Reading a minibinder's interface with a DUF3168 protein

The surface this binder covers is mostly β-strand, with a few adjoining loops, and mixes hydrophobic and charged side chains with a glycine-rich stretch. It belongs to a DUF3168 domain-containing protein from Eubacteriales.

Target sequence: MLNEILTILKADSELYSLLGATVSDSKIYMNQGKAETCISYKYSIISSDGIKAQSKLEMNCISPDYGKAESILSRVKQLLITVGNKQLNNDILNVALNGGGSLFIEETKQHIIKAYFILSIRERMI

Starting binder, 86 residues: EKIFYANVSTILAAESEEEARRLGREFIREVKAEFRSYSRLEQFNDEISIFRDLKGRLRADVNVMGAGKGKPPRLDFEDASVSYLN

Backbone model:
């Protein structure tokens, strides 16, 4: 499931441009941000009953420019909500924005704008 | 000197929004106490977000964020992460 979400995010031309991505560097990293402008994410399973599951997707939108960090998050929200609303993936039943926050790192002059998404997922083969 | 970013989180079960927030505040207090034992941690941000699980039960998604300079402390929490900002 996470891989499909990442594929959608990496394929979006608007997000690609906002991040300053390249073919060899999507600027989308697991756990740890590695660039001035990037996304870092963390994915965890909340619960599963063998038929359905809930997952938490933490998205950190990072940039020295607050407006760019905000634009990155806005596009991520749009993409992920579209997946849930249109059921573009049969296994993702719902995507809900469930909070967030912001932090400014004075030493590096980077803004971090965080959002949490709760995904409702149909589990296959069970 | 490198700058690190730390996040500690948990998801708690609760019977009401009031209980969820109370349990969340207790968790935040515990995390902040651990952060304060390491004087290198600064810039606390914390959040409690309420959602319902697949069976309609209330859950609290609780997060505590901080940043610091130099070597990050070892955080004694199951769902803790540390990242460096280059």
């Amino acid at each position: 499931m996470l891989n499909e979400i990442l594929t959608i995010l990496k394929a979006d031309s608007e997000l690609y441009s906002l991040l300053g991505a390249t073919v060899s560097d999507s600027k989308i990293y697991m756990n740890q941000g590695k660039a001035e402008t990037c996304i870092s994410y963390k994915y965890s399973i909340i619960s599963s009953d063998g038929i359905k599951a809930q997952s938490k997707l933490e998205m950190n939108c990072i940039s020295p420019d607050y407006g760019k960090a905000e634009s990155i998050l806005s596009r991520v929200k749009q993409l992920l909500i579209t997946v849930g609303n249109k059921q573009l993936n049969n296994d993702i039943l719902n995507v809900a924005l469930n909070g967030g926050g912001s932090l400014f790192i004075e030493e590096t002059k980077q803004h971090i704008i965080k959002a949490y998404f709760i995904l409702s997922i149909r589990e296959r083969m069970i | 000197e490198k700058i690190f970013y730390a996040n500690v989180s948990t998801i708690l079960a609760a019977e009401s929004e009031e209980e969820a927030r109370r349990l969340g505040r207790e968790f935040i207090r515990e995390v902040k106490a651990e952060f304060r034992s390491y004087s290198r941690l600064e810039q606390f941000n914390d959040e409690i977000s309420i959602f319902r699980d697949l069976k309609g039960r209330l859950r609290a998604d609780v997060n505590v964020m901080g940043a610091g300079k130099g070597k990050p402390p070892r955080l004694d929490f199951e769902d803790a992460s540390v990242s460096y900002l280059n």

All structures and binding effects here are computed, not measured. Each variant makes one edit to the running best, which at first is the starting binder.

Problem: Binder I11, on strand 1, packs against target I46. Does the I11S variant bind less well than the running best?

Solution: Yes, it is predicted to bind less well, and it has no reliable pose. Serine is probably too small and polar to cover I46.

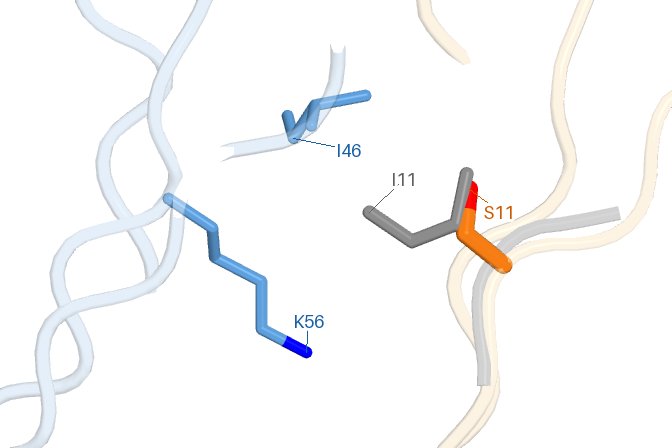
I11S overlaid on the earlier pose near target I46 and K56, with the old side chain gray, the new one orange and target residues blue. These views use one predicted model apiece and draw its polar contacts as dashes; the text goes by what most predictions agree on, which may be fewer bonds.

Problem: Binder S83, on strand 4, hydrogen-bonds to the target's N31 backbone and rests on Q32. Indicate whether S83N raises, lowers or preserves binding.

Solution: It preserves predicted binding. Asparagine only grazes both residues, suggesting that these contacts are dispensable. The running best stays.

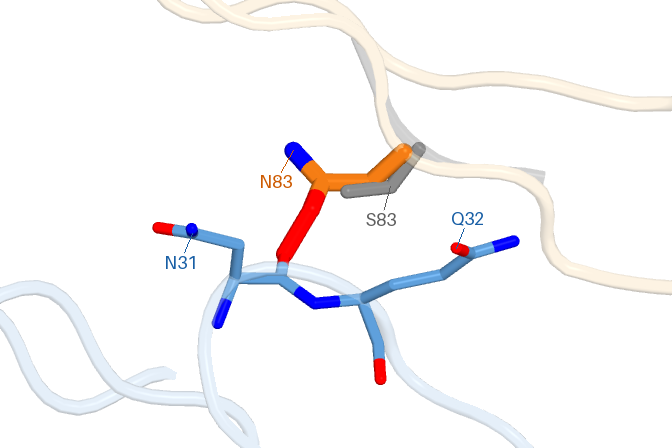
S83N beside target N31 and Q32.

Problem: Return to binder I11, lying against target I46. Would I11N hurt how the binder sticks?

Solution: Yes, it is predicted to hurt, and no dependable pose emerges. Asparagine is nearer isoleucine in size than serine is, so hydrophobic character probably matters here.

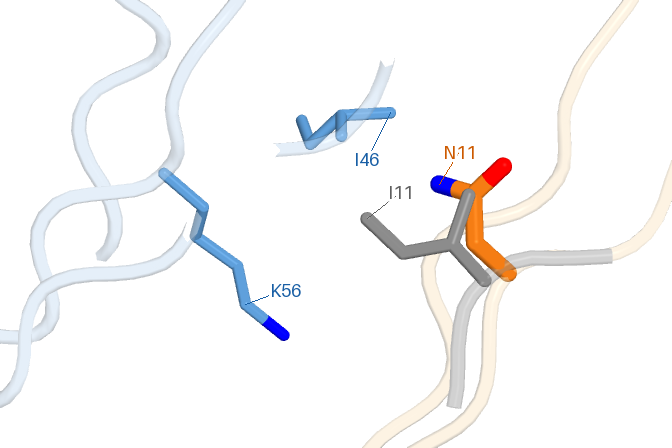
I11N beside target I46 and K56.

Problem: Binder L85 sits in a loop and packs against target I105. Is the L85N variant an improvement or a regression?

Solution: A predicted regression, with the binder's placement uncertain. An amide is likely a poor partner for the nonpolar I105.

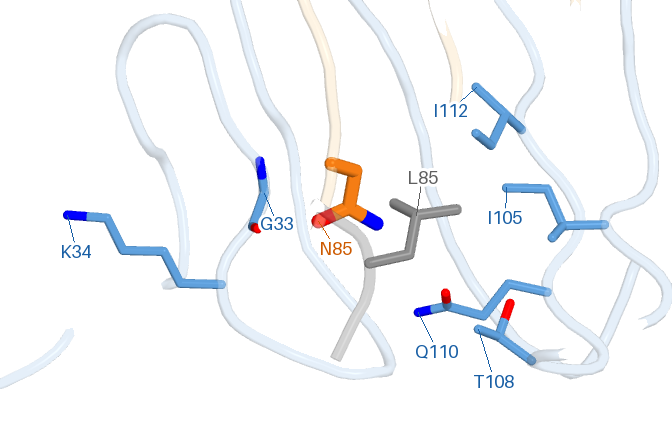
L85N with target I105, T108 and I112 among its neighbors.

Problem: Binder D61, on strand 3, forms a salt bridge with target K56. In which direction does D61Y push binding?

Solution: Nowhere; predicted binding stays about level, and the edit is not kept. Tyrosine lies against target K56 and Y116, which may offset the lost charge pair.

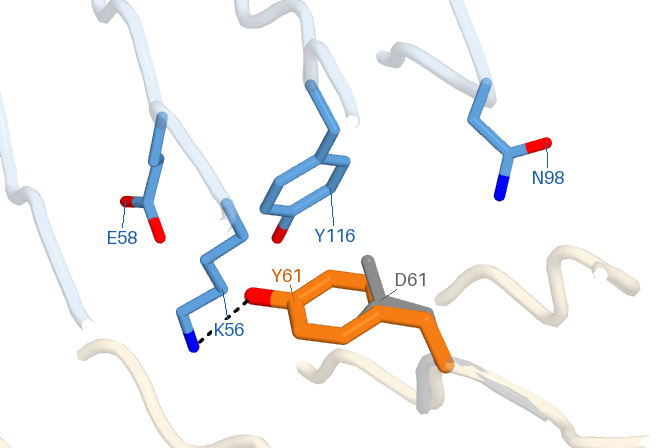
D61Y among target K56, E58, N98 and Y116.

Problem: Binder Q43, on strand 2, hydrogen-bonds to the target's F104 backbone. Is the Q43V variant a poorer binder?

Solution: Yes, a poorer one in the model, with no trustworthy pose. Valine's side chain cannot hydrogen-bond, which may loosen this end of the strand.

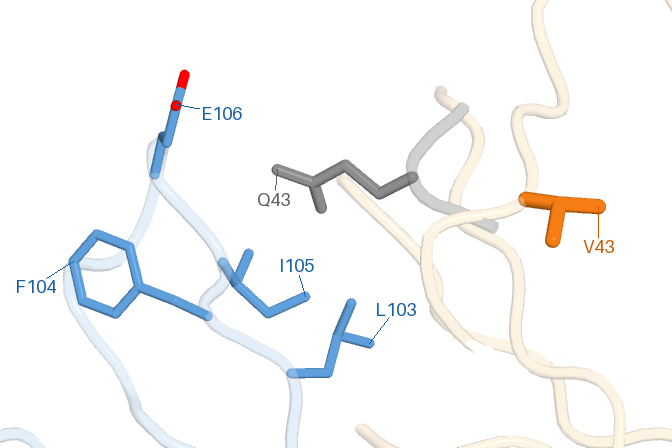
Q43V overlaid on the earlier pose beside target L103 to E106.

Problem: Binder V82, on strand 4, only brushes target Q32. Does the V82Q variant bind less well?

Solution: Yes, less well by prediction, and its pose is uncertain. So slight a contact does not explain this; valine may instead support the binder's own strand.

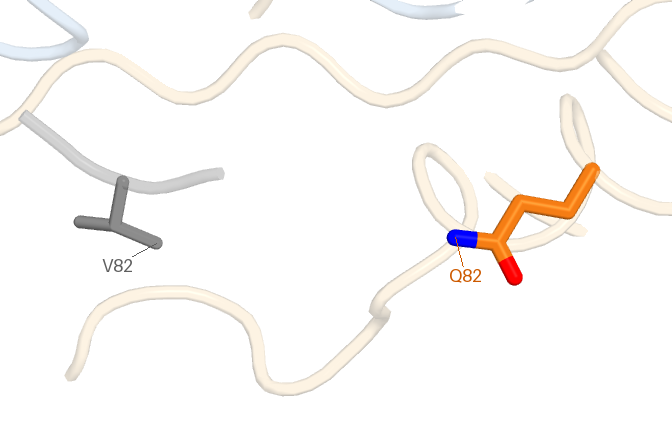
V82Q, with no target residue close enough to draw.

Problem: Binder D61 still pairs with target K56. Indicate whether D61N raises, lowers or preserves binding.

Solution: It raises predicted binding greatly, and this variant becomes the running best. Asparagine hydrogen-bonds to target K56 and the N98 backbone, and packs against Y116. Since tyrosine also removes the charge but gains nothing, the likely advantage is a compact amide that both donates and accepts hydrogen bonds.

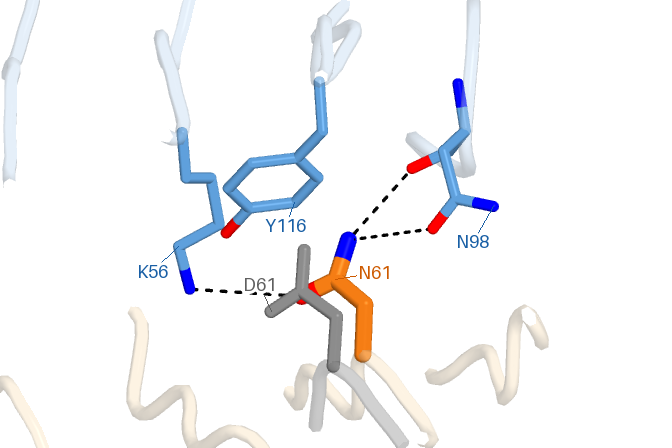
D61N among target K56, N98 and Y116.

Problem: Binder Y5, on strand 1, now rests on target L103 and I105. Would Y5N hurt binding?

Solution: Yes, it is expected to hurt. Asparagine scarcely reaches target L103 and I112, probably leaving this hydrophobic patch poorly covered.

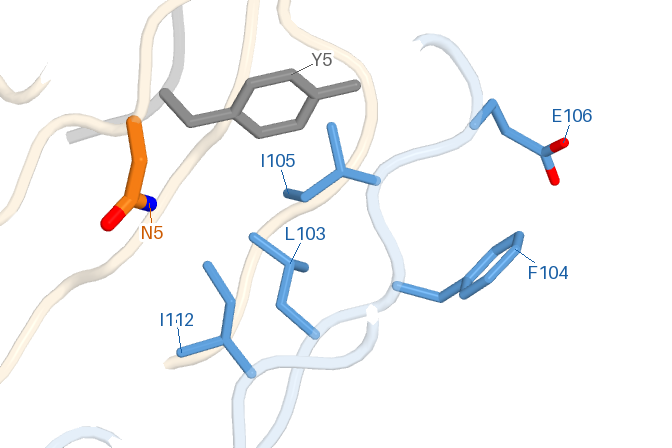
Y5N near target L103, I105 and I112.

Problem: Binder M65, on strand 3, lies across target G101, S102, L103 and K114. Is M65V an improvement or a regression?

Solution: A large predicted regression. Valine keeps only the L103 and K114 contacts, and binder E42 ends up near the like-charged target E107. Methionine's reach seems necessary to span this stretch.

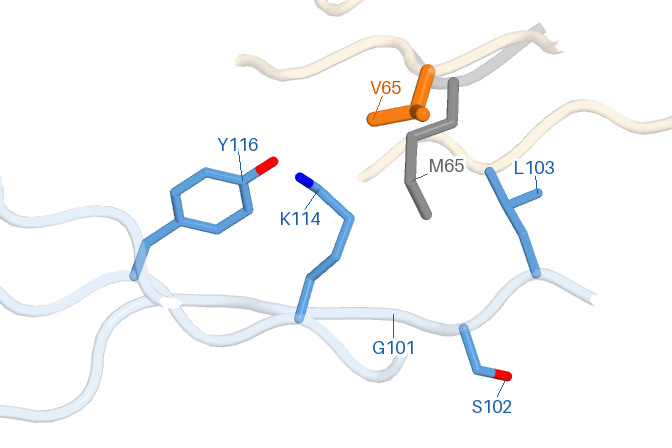
M65V beside target G101, S102, L103 and K114.

Problem: Binder F51, on strand 2, packs against target I46, N98 and I118. In which direction does F51Q push binding?

Solution: Sharply downward in the prediction, with no reliable pose. A flexible polar side chain probably cannot replace a nonpolar ring against the isoleucines.

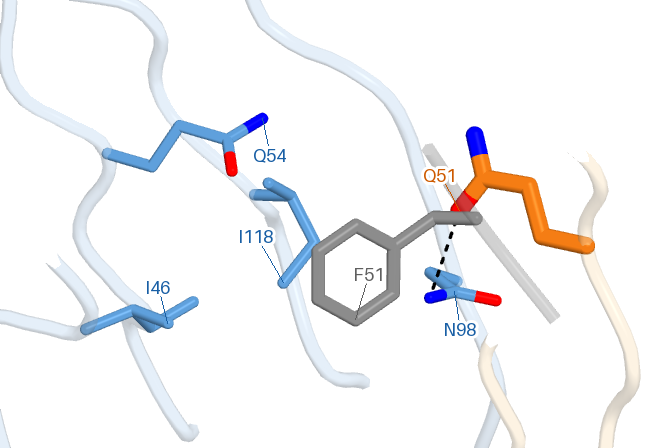
F51Q among target I46, Q54, N98 and I118.

Problem: Binder P72 lies in a loop and makes no lasting contact with the target. Is the P72D variant a poorer binder?

Solution: No, it is predicted to be a better one, and the running best now carries D61N and P72D. Aspartate makes no lasting contact either, though binder Y5 now meets target N60 and binder N63 hydrogen-bonds to target K114. Any effect seems indirect, and its cause is unclear.

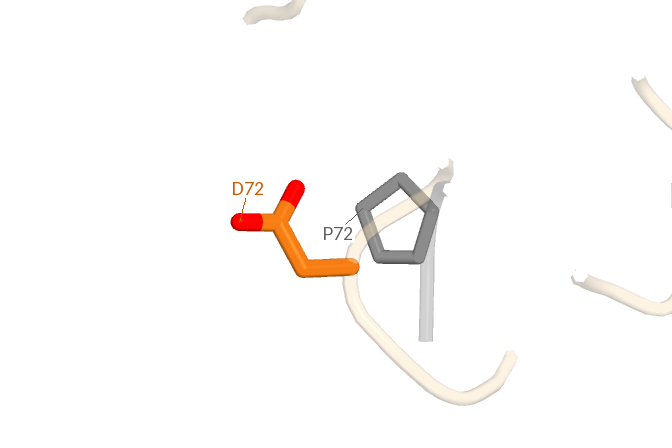
P72D, with no target residue near enough to show.

Problem: Binder E47, on strand 2, lies over target G99 and G100 and hydrogen-bonds to the G100 backbone. Does the E47S variant bind less well?

Solution: Yes, the model has it binding less well. Serine keeps the hydrogen bond but loses the packing, suggesting that covering the glycines matters more.

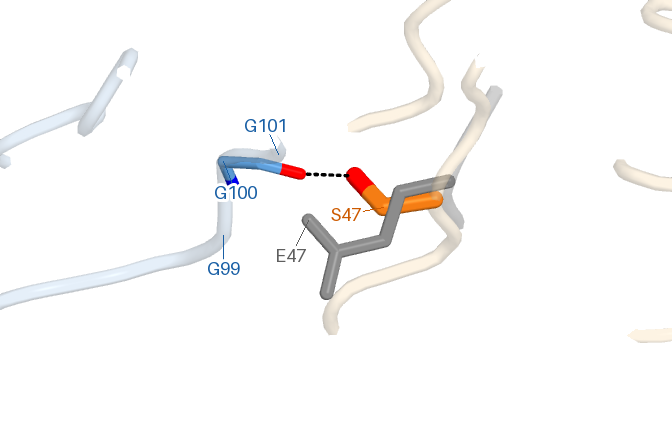
E47S beside target G99, G100 and G101.

Problem: Binder Y5 now hydrogen-bonds to target N60 and packs against it and I112. Indicate whether Y5Q raises, lowers or preserves binding.

Solution: It lowers predicted binding. Glutamine reaches target I105 and I112 but loses N60. With both amides falling short, the broad aromatic ring is probably what suits this site.

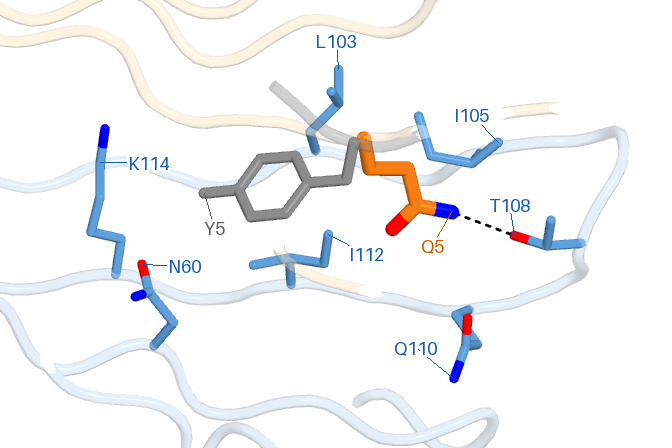
Y5Q near target N60, L103, I105 and I112.

Problem: Binder A67, on strand 3, lightly touches target L103 and I105. Would A67I hurt binding?

Solution: Yes, it is predicted to hurt. Isoleucine packs against both, but binder Y5 loses target N60 and binder I3 loses target T108. The added bulk may displace neighboring contacts.

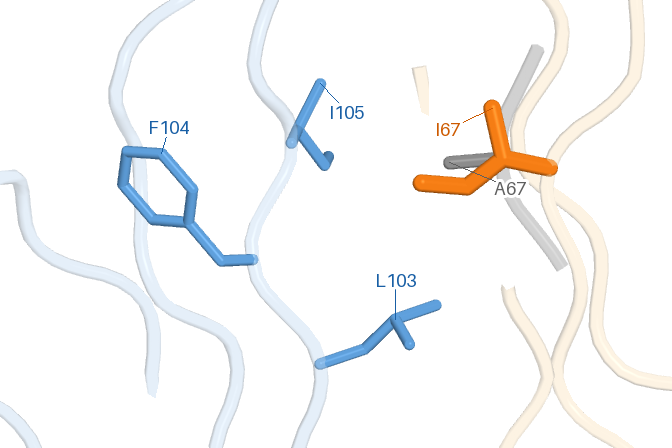
A67I beside target L103, F104 and I105.

Problem: Binder F51 still sits against target I46, N98 and I118. Is F51Y an improvement or a regression?

Solution: A regression, as modelled. Tyrosine touches N98 but leaves both isoleucines. Together with the glutamine result, this suggests that the patch prefers a fully nonpolar partner.

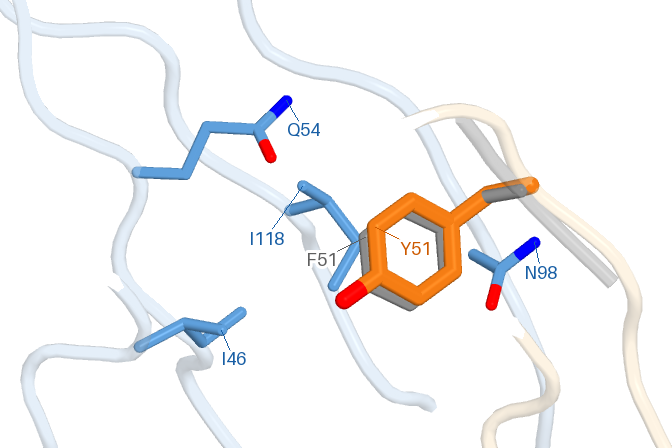
F51Y among target I46, Q54, N98 and I118.

Problem: Binder S49, on strand 2, rests against target N98. In which direction does S49L push binding?

Solution: Steeply downward, by prediction. Leucine packs on target N98 and G99, but hydrogen bonds vanish between binder I50's backbone and target N98, and between binder N45 and the target's S102 backbone. The larger side chain may pry the strands apart.

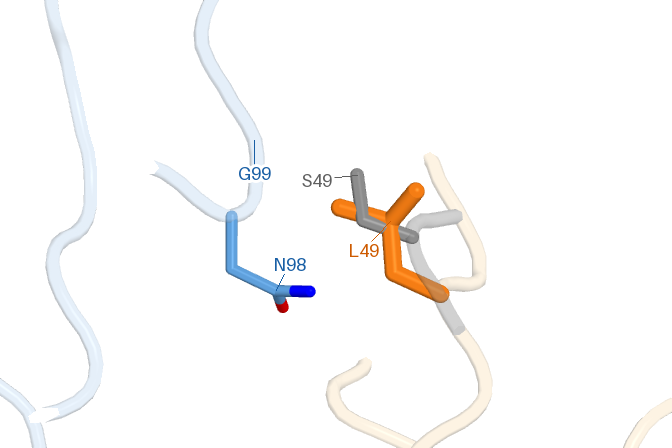
S49L beside target N98 and G99.

Problem: Binder A67 remains in faint contact with target L103 and I105. Is the A67M variant a poorer binder?

Solution: Yes, it is predicted to be far poorer. Methionine packs against I105, while binder V82 loses its backbone hydrogen bond to target Q32. That hardly explains so large a drop, but both bulkier replacements point to limited room.

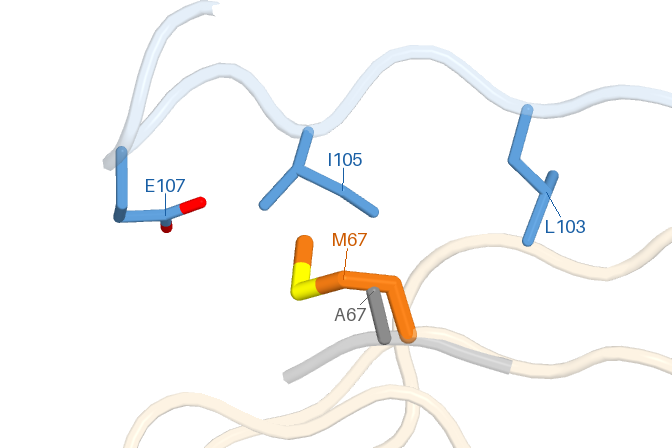
A67M near target L103, I105 and E107.

Problem: Binder E47 still covers target G99 and G100 and hydrogen-bonds to the G100 backbone. Does the E47M variant bind less well?

Solution: No, it is predicted to bind better, and it becomes the running best. Methionine gives up the hydrogen bond but covers both glycines and reaches target Y116. Glycines leave flat backbone exposed, which a long nonpolar chain can probably cover well and a short serine cannot.

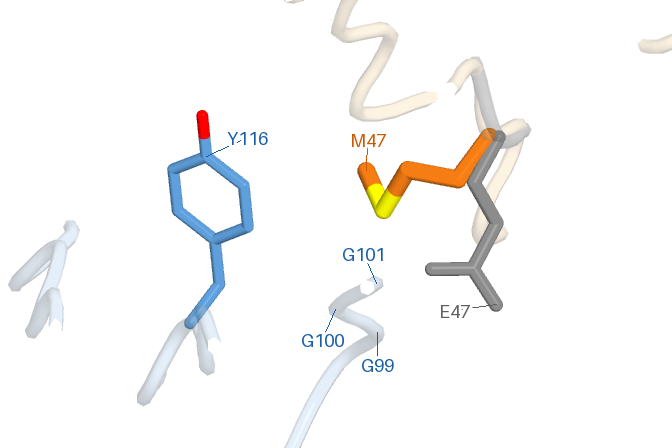
E47M beside target G99, G100, G101 and Y116.

The best design overall carries D61N, P72D and E47M. It is predicted to bind far better than the starting binder, and its modelled interface is confident.

Final binder: EKIFYANVSTILAAESEEEARRLGREFIREVKAEFRSYSRLEQFNDMISIFRDLKGRLRANVNVMGAGKGKDPRLDFEDASVSYLN

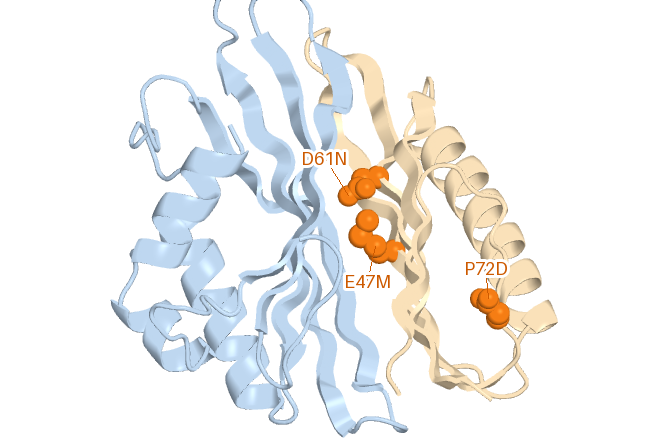
The whole final complex, with the target pale blue, the binder pale orange and the changed side chains as orange spheres.

What does this target want from a binder? The predictions favor hydrophobic cover on either side of a polar center. On one side, binder I11 meets target I46, and binder F51 meets target I46 and I118. On the other, binder Y5 and L85 cover the patch around target I105. Between them, long methionines at binder positions 47 and 65 lie along the target's G99 to L103 stretch.

For polar contacts, the predictions favor asparagine at binder position 61, linking target K56 and N98, and glutamine at 43, within reach of the target's backbone. Aspartate at 72 and valine at 82 are also favored, for reasons the contacts leave open. They argue against polar replacements at the hydrophobic sites, even the added hydroxyl of F51Y, against short side chains at 47 and 65, and against bulk at 49 and 67, where serine and alanine probably let the two proteins sit close.